# Substitutions in a nanobody directed at an L,D-TPase catalytic domain-containing protein

The target was an L,D-TPase catalytic domain-containing protein from Gammaproteobacteria.

Target sequence: MKHKLIVVPFCLSAVACAPTDPSTMVVDDAGYTHYTMHYTMDNKGSSYFPEKRPATGRKVFIFDPKATAWAAYDAQGNRVKTGSASGGKDFCEDVGRPCRTVTGTFRVYSKKGEECTSSIYPIETNGGAKMPYCMHFNGGYSIHGAYEVPNYNASHGCVRVLPSAAKWLNENFVDVGTTVIVKPYN

Starting nanobody, numbered sequentially: QLQLVETGGGLVKPGGSLRLSCVVSGFLDDGDYLAWVRQAPGKELEWVSDILVGNGQKYYADSVKGRFTISTDNAKNTLYLQMSSLKPEDTAVYYCARLEGGRIFRYDYWGQGTQVTVSS

Predicted complex (target, then binder):
């Protein structure tokens, strides 16, 4: 409790407060503060996803919630990249129901660049939270960049990918019509 | 643009059954859910059940699993809630609603509600 924790949301406690180095702390476009991480593209899933799949004539993005990872395959079925992903969690207490990412096969029907924002979050400002490089594939479900991409499914249903991965996917790989496969959770 | 109209509420004895209907007019996306949400007197809204439009996957609150069954009849554009083994705590206004899936779960269209009363 005391002298190691409290008040000091930026203190001492035990007691280390949040880091005092300004370079480790970022205010996002919606006004929320979070700690910076050097978001380079990783390659999570590179030993999990096969290097080759049957050619389909279409580019394919696969999210596997069991692996918390994604893979991109070209139209000839060659794996191009993999990376970390975090999809919908089993239950969302704030909504009062399950919120896993919808599973199945879909097509990207719209995308926006770095400026993509939520029309709802944060609630305090009636939207404006960043969803950089959003790629929508089924109603309100999308793939987008996020600062938090933990090794477990943590979202309200969208597929979070690392910011540099979202940029690469949006700008260099995904088009409207690209196939999205969300594999089963079990 | 989307309209939802519930019917089928009424008074029923404990242990009884009732089927609610919700006629849907307008367009639905495959990523949307059609939901039943209820509000008991003096209580907050409680999600009961929903069904995913695109593939028909069904979801139930723990409080109703095994007693309630959600379904659709696409030919009639109707959502159903078959309630059985009804208990006094199921007494509530039952709403049909659309829930947007994905990053943000939000009920953005509501019916007018239908009263279900479970009492001796």
């Amino acid at each position: 409790m005391k002298h190691k924790l409290i008040v000091v949301p930026f203190c001492l406690s035990a007691v280390a407060c949040a880091p005092t180095d300004p370079s480790t702390m970022v205010v996002d476009d919606a006004g929320y503060t979070h700690y910076t991480m050097h978001y380079t593209m990783d390659n999570k899933g590179s030993s999990y996803f096969p290097e080759k799949r049957p050619a389909t004539g279409r580019k394919v993005f696969i999210f596997d919630p069991k692996a918390t990872a994604w893979a991109a395959y070209d139209a000839q079925g060659n794996r191009v990249k993999t990376g970390s992903a975090s999809g919908g969690k089993d239950f969302c207490e704030d909504v009062g129901r399950p919120c896993r990412t919808v599973t199945g096969t879909f097509r990207v029907y719209s995308k926006k660049g770095e400026e993509c924002t939520s029309s709802i979050y944060p609630i305090e400002t009636n939207g404006g939270a960043k969803m950089p490089y959003c790629m929508h594939f089924n109603g309100g479900y999308s793939i987008h960049g996020a600062y938090e991409v933990p090794n477990y499914n943590a979202s309200h249903g969208c597929v979070r990918v690392l910011p540099s991965a979202a940029k690469w996917l949006n700008e260099n790989f995904v088009d409207v019509g690209t196939t999205v496969i969300v594999k089963p959770y079990n | 643009q989307l309209q939802l109209v519930e019917t089928g509420g009424g008074l029923v004895k404990p242990g009884g059954s009732l089927r609610l209907s919700c006629v849907v007019s307008g367009f639905l996306d495959d990523g949307d859910y059609l939901a039943w949400v209820r509000q008991a007197p003096g209580k907050e809204l409680e999600w009961v059940s929903d069904i995913l439009v695109g593939n028909g996957q069904k979801y139930y609150a723990d409080s109703v699993k095994g007693r309630f069954t959600i379904s659709t009849d696409n030919a009639k554009n109707t959502l159903y809630l078959q309630m059985s083994s009804l208990k006094p705590e199921d007494t509530a206004v039952y709403y049909c609603a659309r829930l947007e899936g994905g990053r943000i779960f939000r009920y953005d269209y509501w019916g007018q509600g239908t009263q279900v009363t479970v009492s001796s």

All structures and changes in binding were predicted computationally, not measured in the laboratory.

(1) The nanobody mutant Y33->H + Y59->S + R106->N ranked lower than the starting design, which served as the reference. In the reference, binder Y33 (CDR1) hydrogen-bonded to target Y141, Y59 (CDR2) lay against target P98, and R106 (CDR3) against target I120. The shorter replacements may have fallen short of these partners, but the mutant could not be placed reliably on the target.

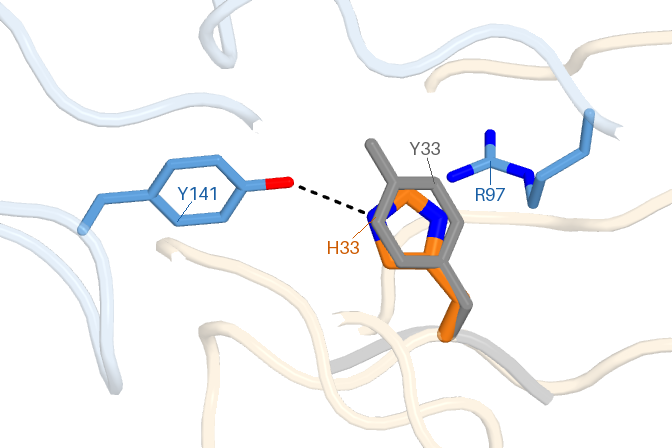
Y33->H beside target R97 and Y141, with the old side chain in gray, the new one in orange and target residues in blue. Only one of the repeated predictions is pictured each time, with dashes for its possible hydrogen bonds; the discussion ignores those that don't recur across predictions.

(2) D50->Y + G102->Y + R103->V was predicted to bind far more weakly. Binder D50 (CDR2) had formed a salt bridge with target R97. In CDR3, G102 had grazed target G140, Y141 and H156 to C158, while R103 had contacted target M131, H144 and C158 and shared a backbone hydrogen bond with G140. No dependable complex emerged, although a lost charge pair and crowding at the glycine were both plausible causes.

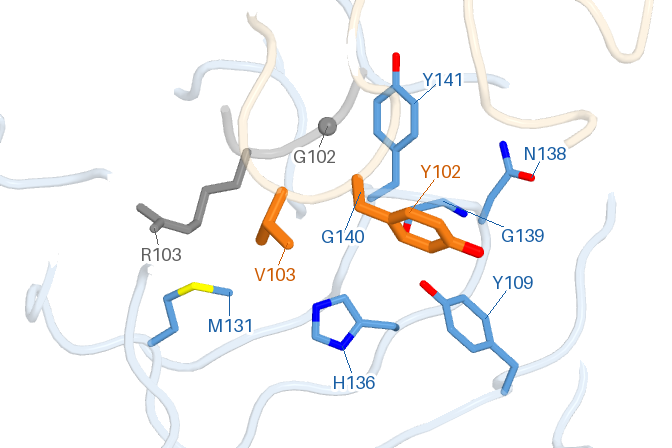
R103->V and G102->Y overlaid on the reference pose, near target M131, G140 and Y141.

(3) D50->Y + G102->W was a much poorer predicted binder, with no well-defined binding mode. Keeping binder R103 was therefore not enough. Tyrosine could not supply the negative charge facing target R97, and tryptophan probably needed more room than the glycine site offered, but the two effects were not separable.

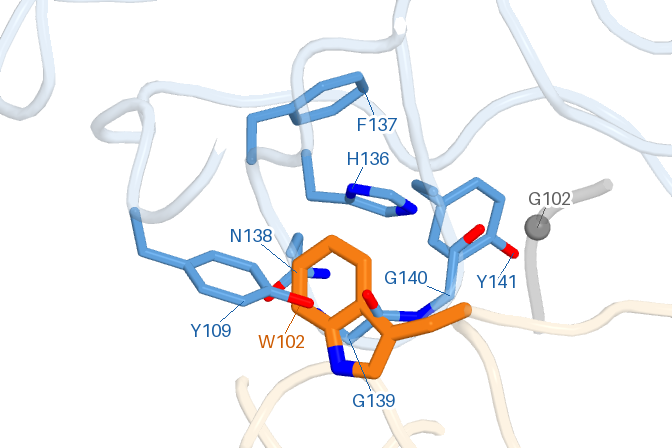
G102->W superimposed on the reference pose, with target Y109 and H136 to Y141.

(4) G31->D + Y33->F + G101->P ranked far below the reference. Binder G31 had lightly touched target N138, G139 and Y141, and G101 had brushed target G140 and Y141. Phenylalanine lacked the hydroxyl available to Y33 for bonding to target Y141, and replacing the glycines, especially with proline, may have distorted the loops. The mutant's position was too uncertain to test either idea.

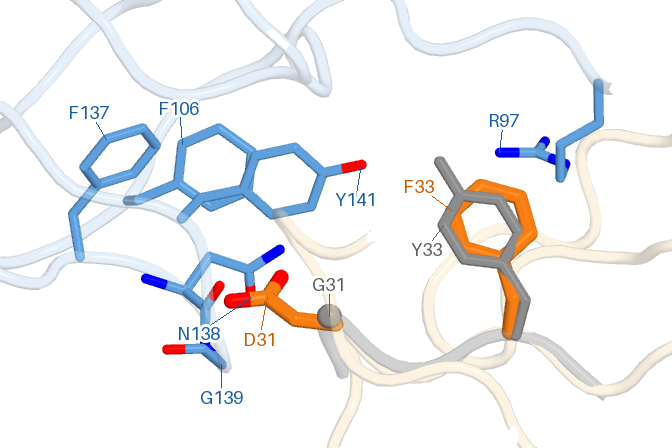
Y33->F and G31->D on the reference pose, near target R97, N138, G139 and Y141.

(5) The single substitution D50->E was predicted to be strongly deleterious. Glutamate kept the charge that had paired with target R97 and added only one methylene group, yet the nanobody no longer had a reliable placement. This suggested that the salt bridge, or the space around it, required the shorter reach of aspartate.

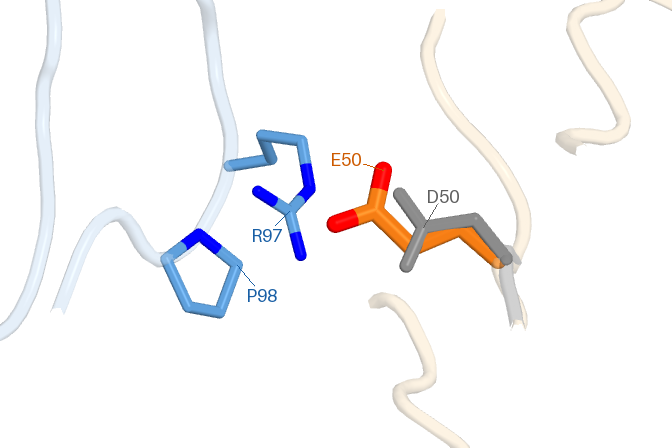
D50->E laid onto the reference pose, beside target R97 and P98.

(6) L99->I lowered the ranking. Binder L99, in CDR3, had rested against target R97, whose long side chain offers a packing surface as well as a charge. The contacts of isoleucine could not be established. Because the two residues are equal in size and both hydrophobic, branching closer to the backbone was the likely difficulty.

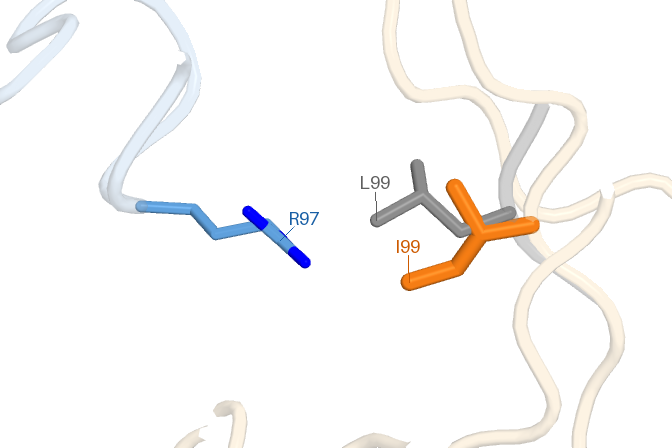
L99->I next to target R97.

(7) With D50->I + Y59->N, the modelled interface deteriorated sharply. Isoleucine could not form the salt bridge to target R97, and asparagine offered no aromatic ring to cover target P98. No trustworthy geometry was obtained, but the result matched the large losses in the other mutants lacking binder D50.

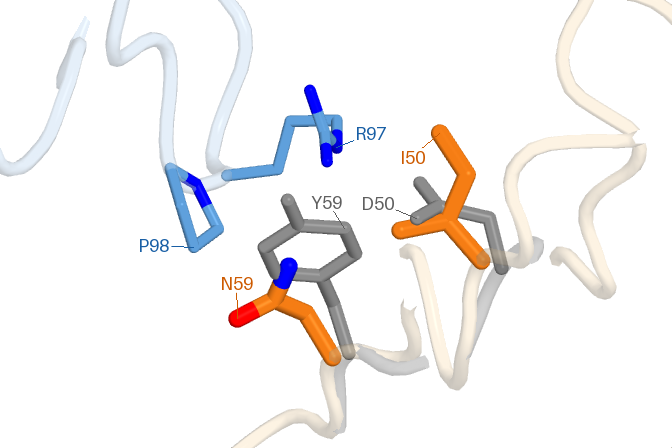
D50->I and Y59->N overlaid on the reference pose, with target R97 and P98.

(8) G102->S + R103->H + I104->W ranked far lower. These consecutive CDR3 residues had spanned the target surface from G140 past M131 to I120 and Y121, the last two being the partners of binder I104. Enlarging two residues while shortening the arginine between them may have spoiled the loop's fit, although the new arrangement remained unresolved.

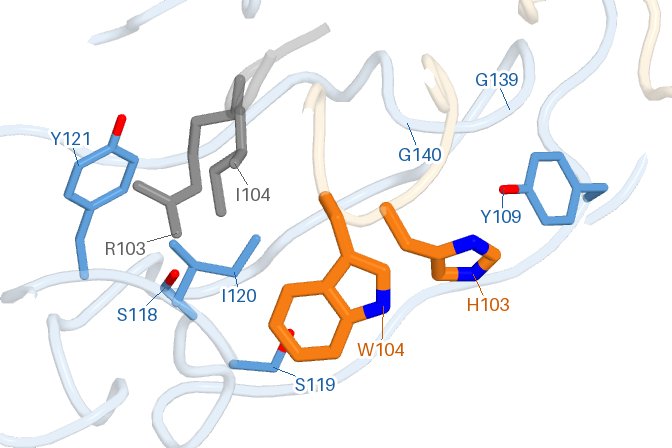
R103->H and I104->W on the reference pose, near target I120, Y121, G139 and G140.

(9) G31->A + L99->N + R106->Q was predicted to bind much more weakly, and its contacts could not be assigned. A polar amide replaced the leucine that had lain against target R97, which may have mattered given the sensitivity seen in mutant 6. The changes at binder G31, near target G139, and R106, on target I120, could also have contributed.

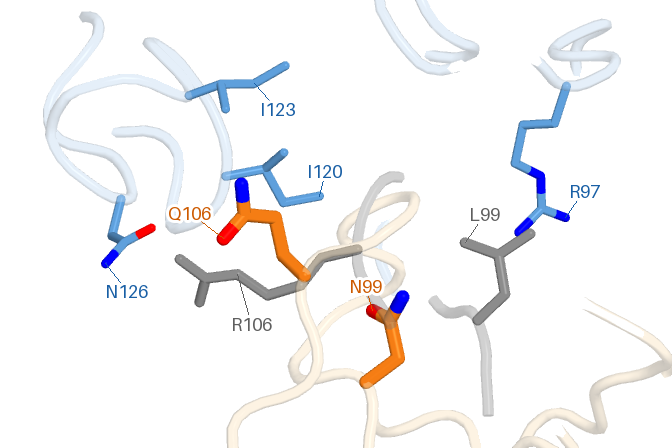
R106->Q and L99->N with target R97, I120, I123 and N126.

(10) E100->R ranked far higher and became the reference. Binder E100, in CDR3, had made only marginal contact with target G140, and the arginine had no consistent partner on the target. Elsewhere, binder Y107 gained packing against target V95. These contacts did not account for so large an effect, and the charge reversal may have acted indirectly, through loop conformation or overall electrostatics.

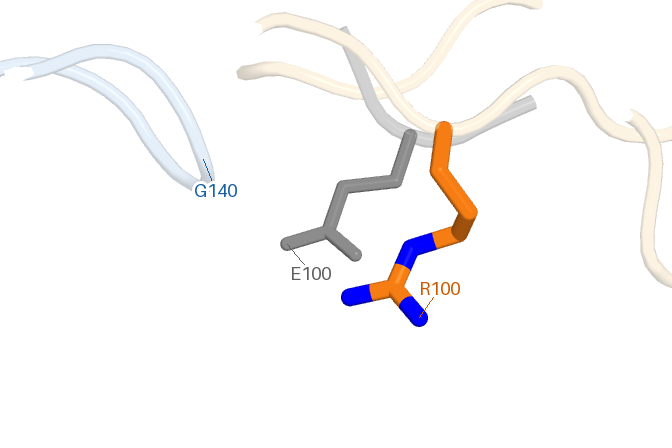
E100->R near target G140.

(11) D30->E + Y33->F + F105->M was a better predicted binder, and all three substitutions were carried forward. Binder residue 30 still only grazed target N138. F33 kept the packing against target R97 and Y141 but lost the hydrogen bond. M105 retained target V95, R97 and C99 while giving up P98 and H156. Binder I104 gained contacts with target Y121 and H156, and Y107 left target V95. The flexible methionine may have let its neighbor settle more closely, but its contribution was not isolated.

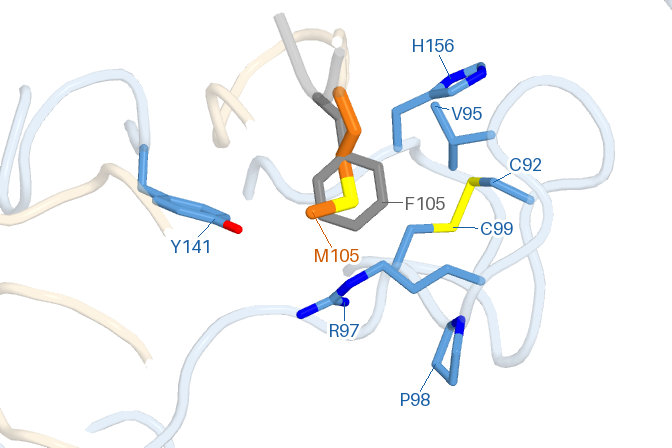
F105->M among target V95, R97, P98, C99 and H156.

(12) G31->Y + G101->A + R106->K was predicted to be highly deleterious. Y31 packed against target Y109 and G139, and A101 against target Y141, where the glycines had made only light contact. K106 kept the contact with target I123 that R106 made in this reference and added a salt bridge to target E124. Binder L52, however, lost target V102. The mostly added contacts explained the result poorly, and strain from replacing the glycines was one possibility.

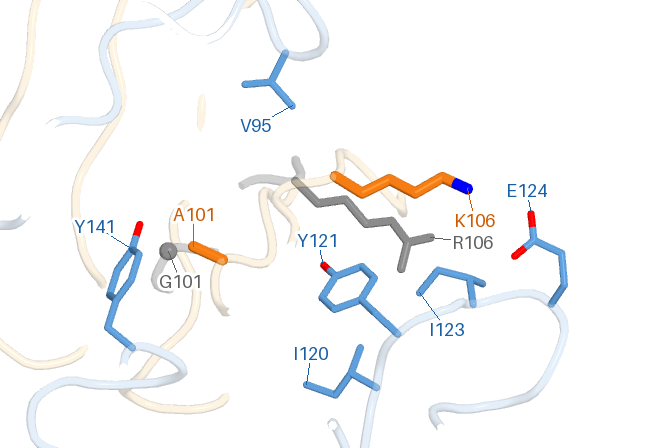
R106->K and G101->A with target I120, I123, E124 and Y141.

(13) The reversion E30->D was predicted to be neutral, and the reference kept E30. Either acidic side chain only skimmed target N138, consistent with a peripheral position where length mattered little. By inference, the gain in mutant 11 had come from binder position 33, position 105 or both.

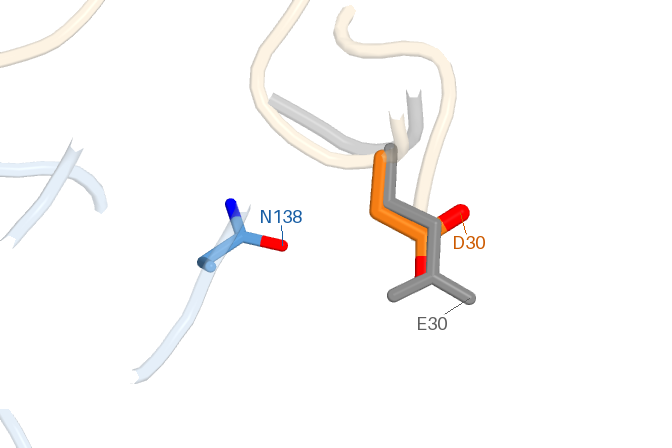
E30->D beside target N138.

(14) G31->A + G102->I + R103->K ranked far below the reference. A31 remained marginal, whereas I102 pressed against target G140, Y141, H156 and G157. K103 kept target Y121 and M131, exchanged S118 for C158 and hydrogen-bonded to H144. The nanobody also shifted: its L52 moved from target V102 to Y141, its L99 moved from target R97 to V95, its F33 left target Y141, and its N55 bonded to target N138. Added bulk at binder position 102 may have levered it out of place.

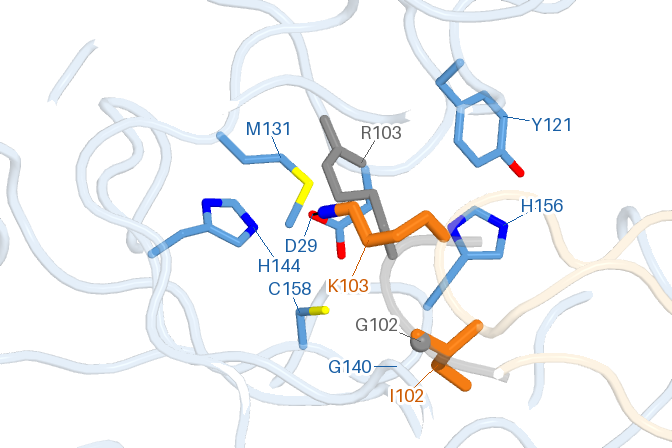
R103->K and G102->I with target Y121, M131, G140, H144, H156 and C158.

(15) For G31->E + R106->L, predicted binding was much weaker, and no credible placement was found. Leucine could in principle have packed against target I123, as arginine had, whereas glutamate added bulk and charge close to target N138, G139 and Y141. Every mutant that replaced binder G31 had ranked far lower, which implicated the glycine, although it was never changed alone.

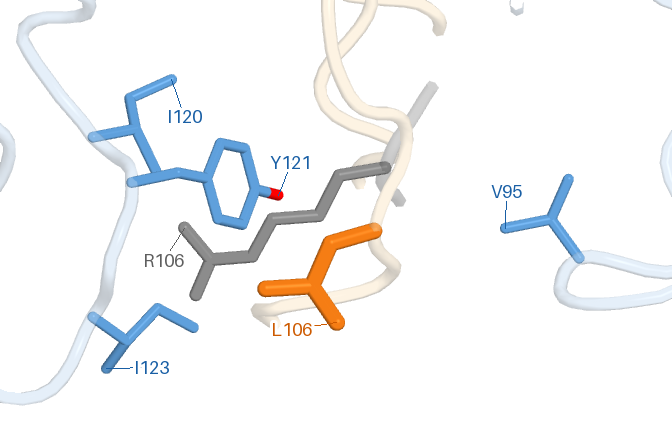
R106->L near target V95, I120, Y121 and I123.

(16) V53->L + I104->A + M105->F was a poorer predicted binder. Binder residue 53 had no stable target contact in either form. I104 had covered target I120, Y121, I123 and H156, but alanine packed against I120 alone. F105 added target H156 to the methionine's partners, both new CDR3 residues made backbone hydrogen bonds to target Y121, and binder Y107 regained target V95. Meanwhile, binder R103 lost target Y121, and R106 lost target I123. Thinner hydrophobic coverage of this patch probably outweighed the gains.

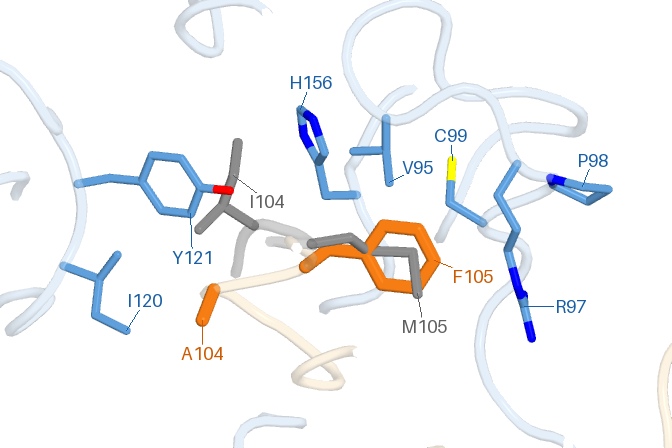
M105->F and I104->A with target V95, R97, C99, I120, Y121 and H156.

(17) With F33->Y + Y59->W, the modelled interface improved, and both substitutions were retained. Y33 recovered the hydrogen bond to target Y141 and still packed against it, though no longer against R97. Binder Y59 had only brushed target R97 and V102 in the reference, whereas the larger W59 lay on target P98, the kind of pairing often seen between aromatic rings and proline. Binder R103 also gained a hydrogen bond to the backbone of target K130. Either substitution could have produced the gain.

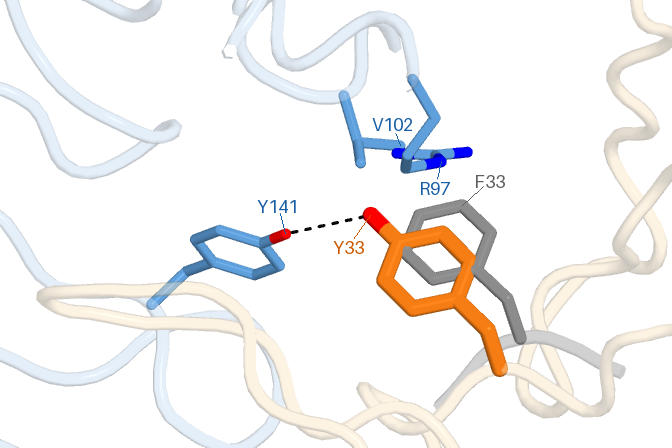
F33->Y beside target R97, V102 and Y141.

Mutant 17 was the best design overall. It carried D30->E + Y59->W + E100->R + F105->M relative to the starting nanobody, ranked far above it and had a confidently predicted interface.

Final sequence: QLQLVETGGGLVKPGGSLRLSCVVSGFLDEGDYLAWVRQAPGKELEWVSDILVGNGQKWYADSVKGRFTISTDNAKNTLYLQMSSLKPEDTAVYYCARLRGGRIMRYDYWGQGTQVTVSS

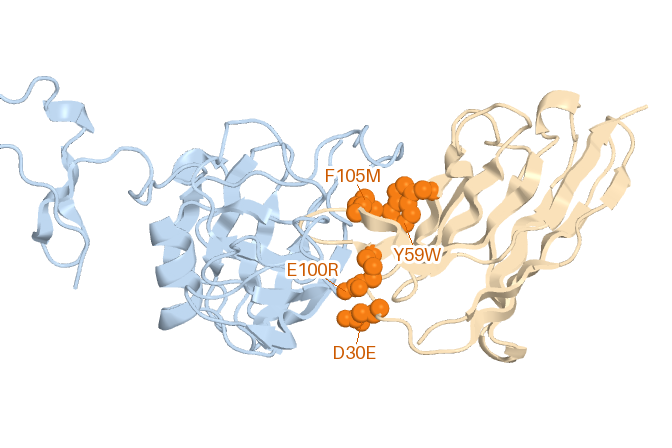
The final complex, with the target in pale blue, the binder in pale orange and side chains that differ from the start as orange spheres.

The predictions favored a binder that surrounded target R97 and P98. This involved aspartate at position 50 for the salt bridge, leucine at 99, the framework W47 and a large aromatic residue at 59. Nearby, binder L52 covered target V102, and an aromatic ring at 33 met target Y141, with both tyrosine and phenylalanine appearing in improved mutants.

In CDR3, the favored design placed a long arginine at 103 across target S118, Y121 and M131, isoleucine at 104 on the patch around target I120, and methionine at 105 against target V95, R97 and C99. Arginine at 106 reached target I123 and N126. Arginine in place of glutamate at 100 gave the clearest predicted benefit, despite lacking a steady contact.

The predictions argued most directly against changing binder D50 or L99, where even conservative substitutions ranked lower. On the evidence of combined substitutions only, they also disfavored replacing binder G31, G101, G102, R103 or R106, and making I104 much smaller or larger, even where new contacts formed.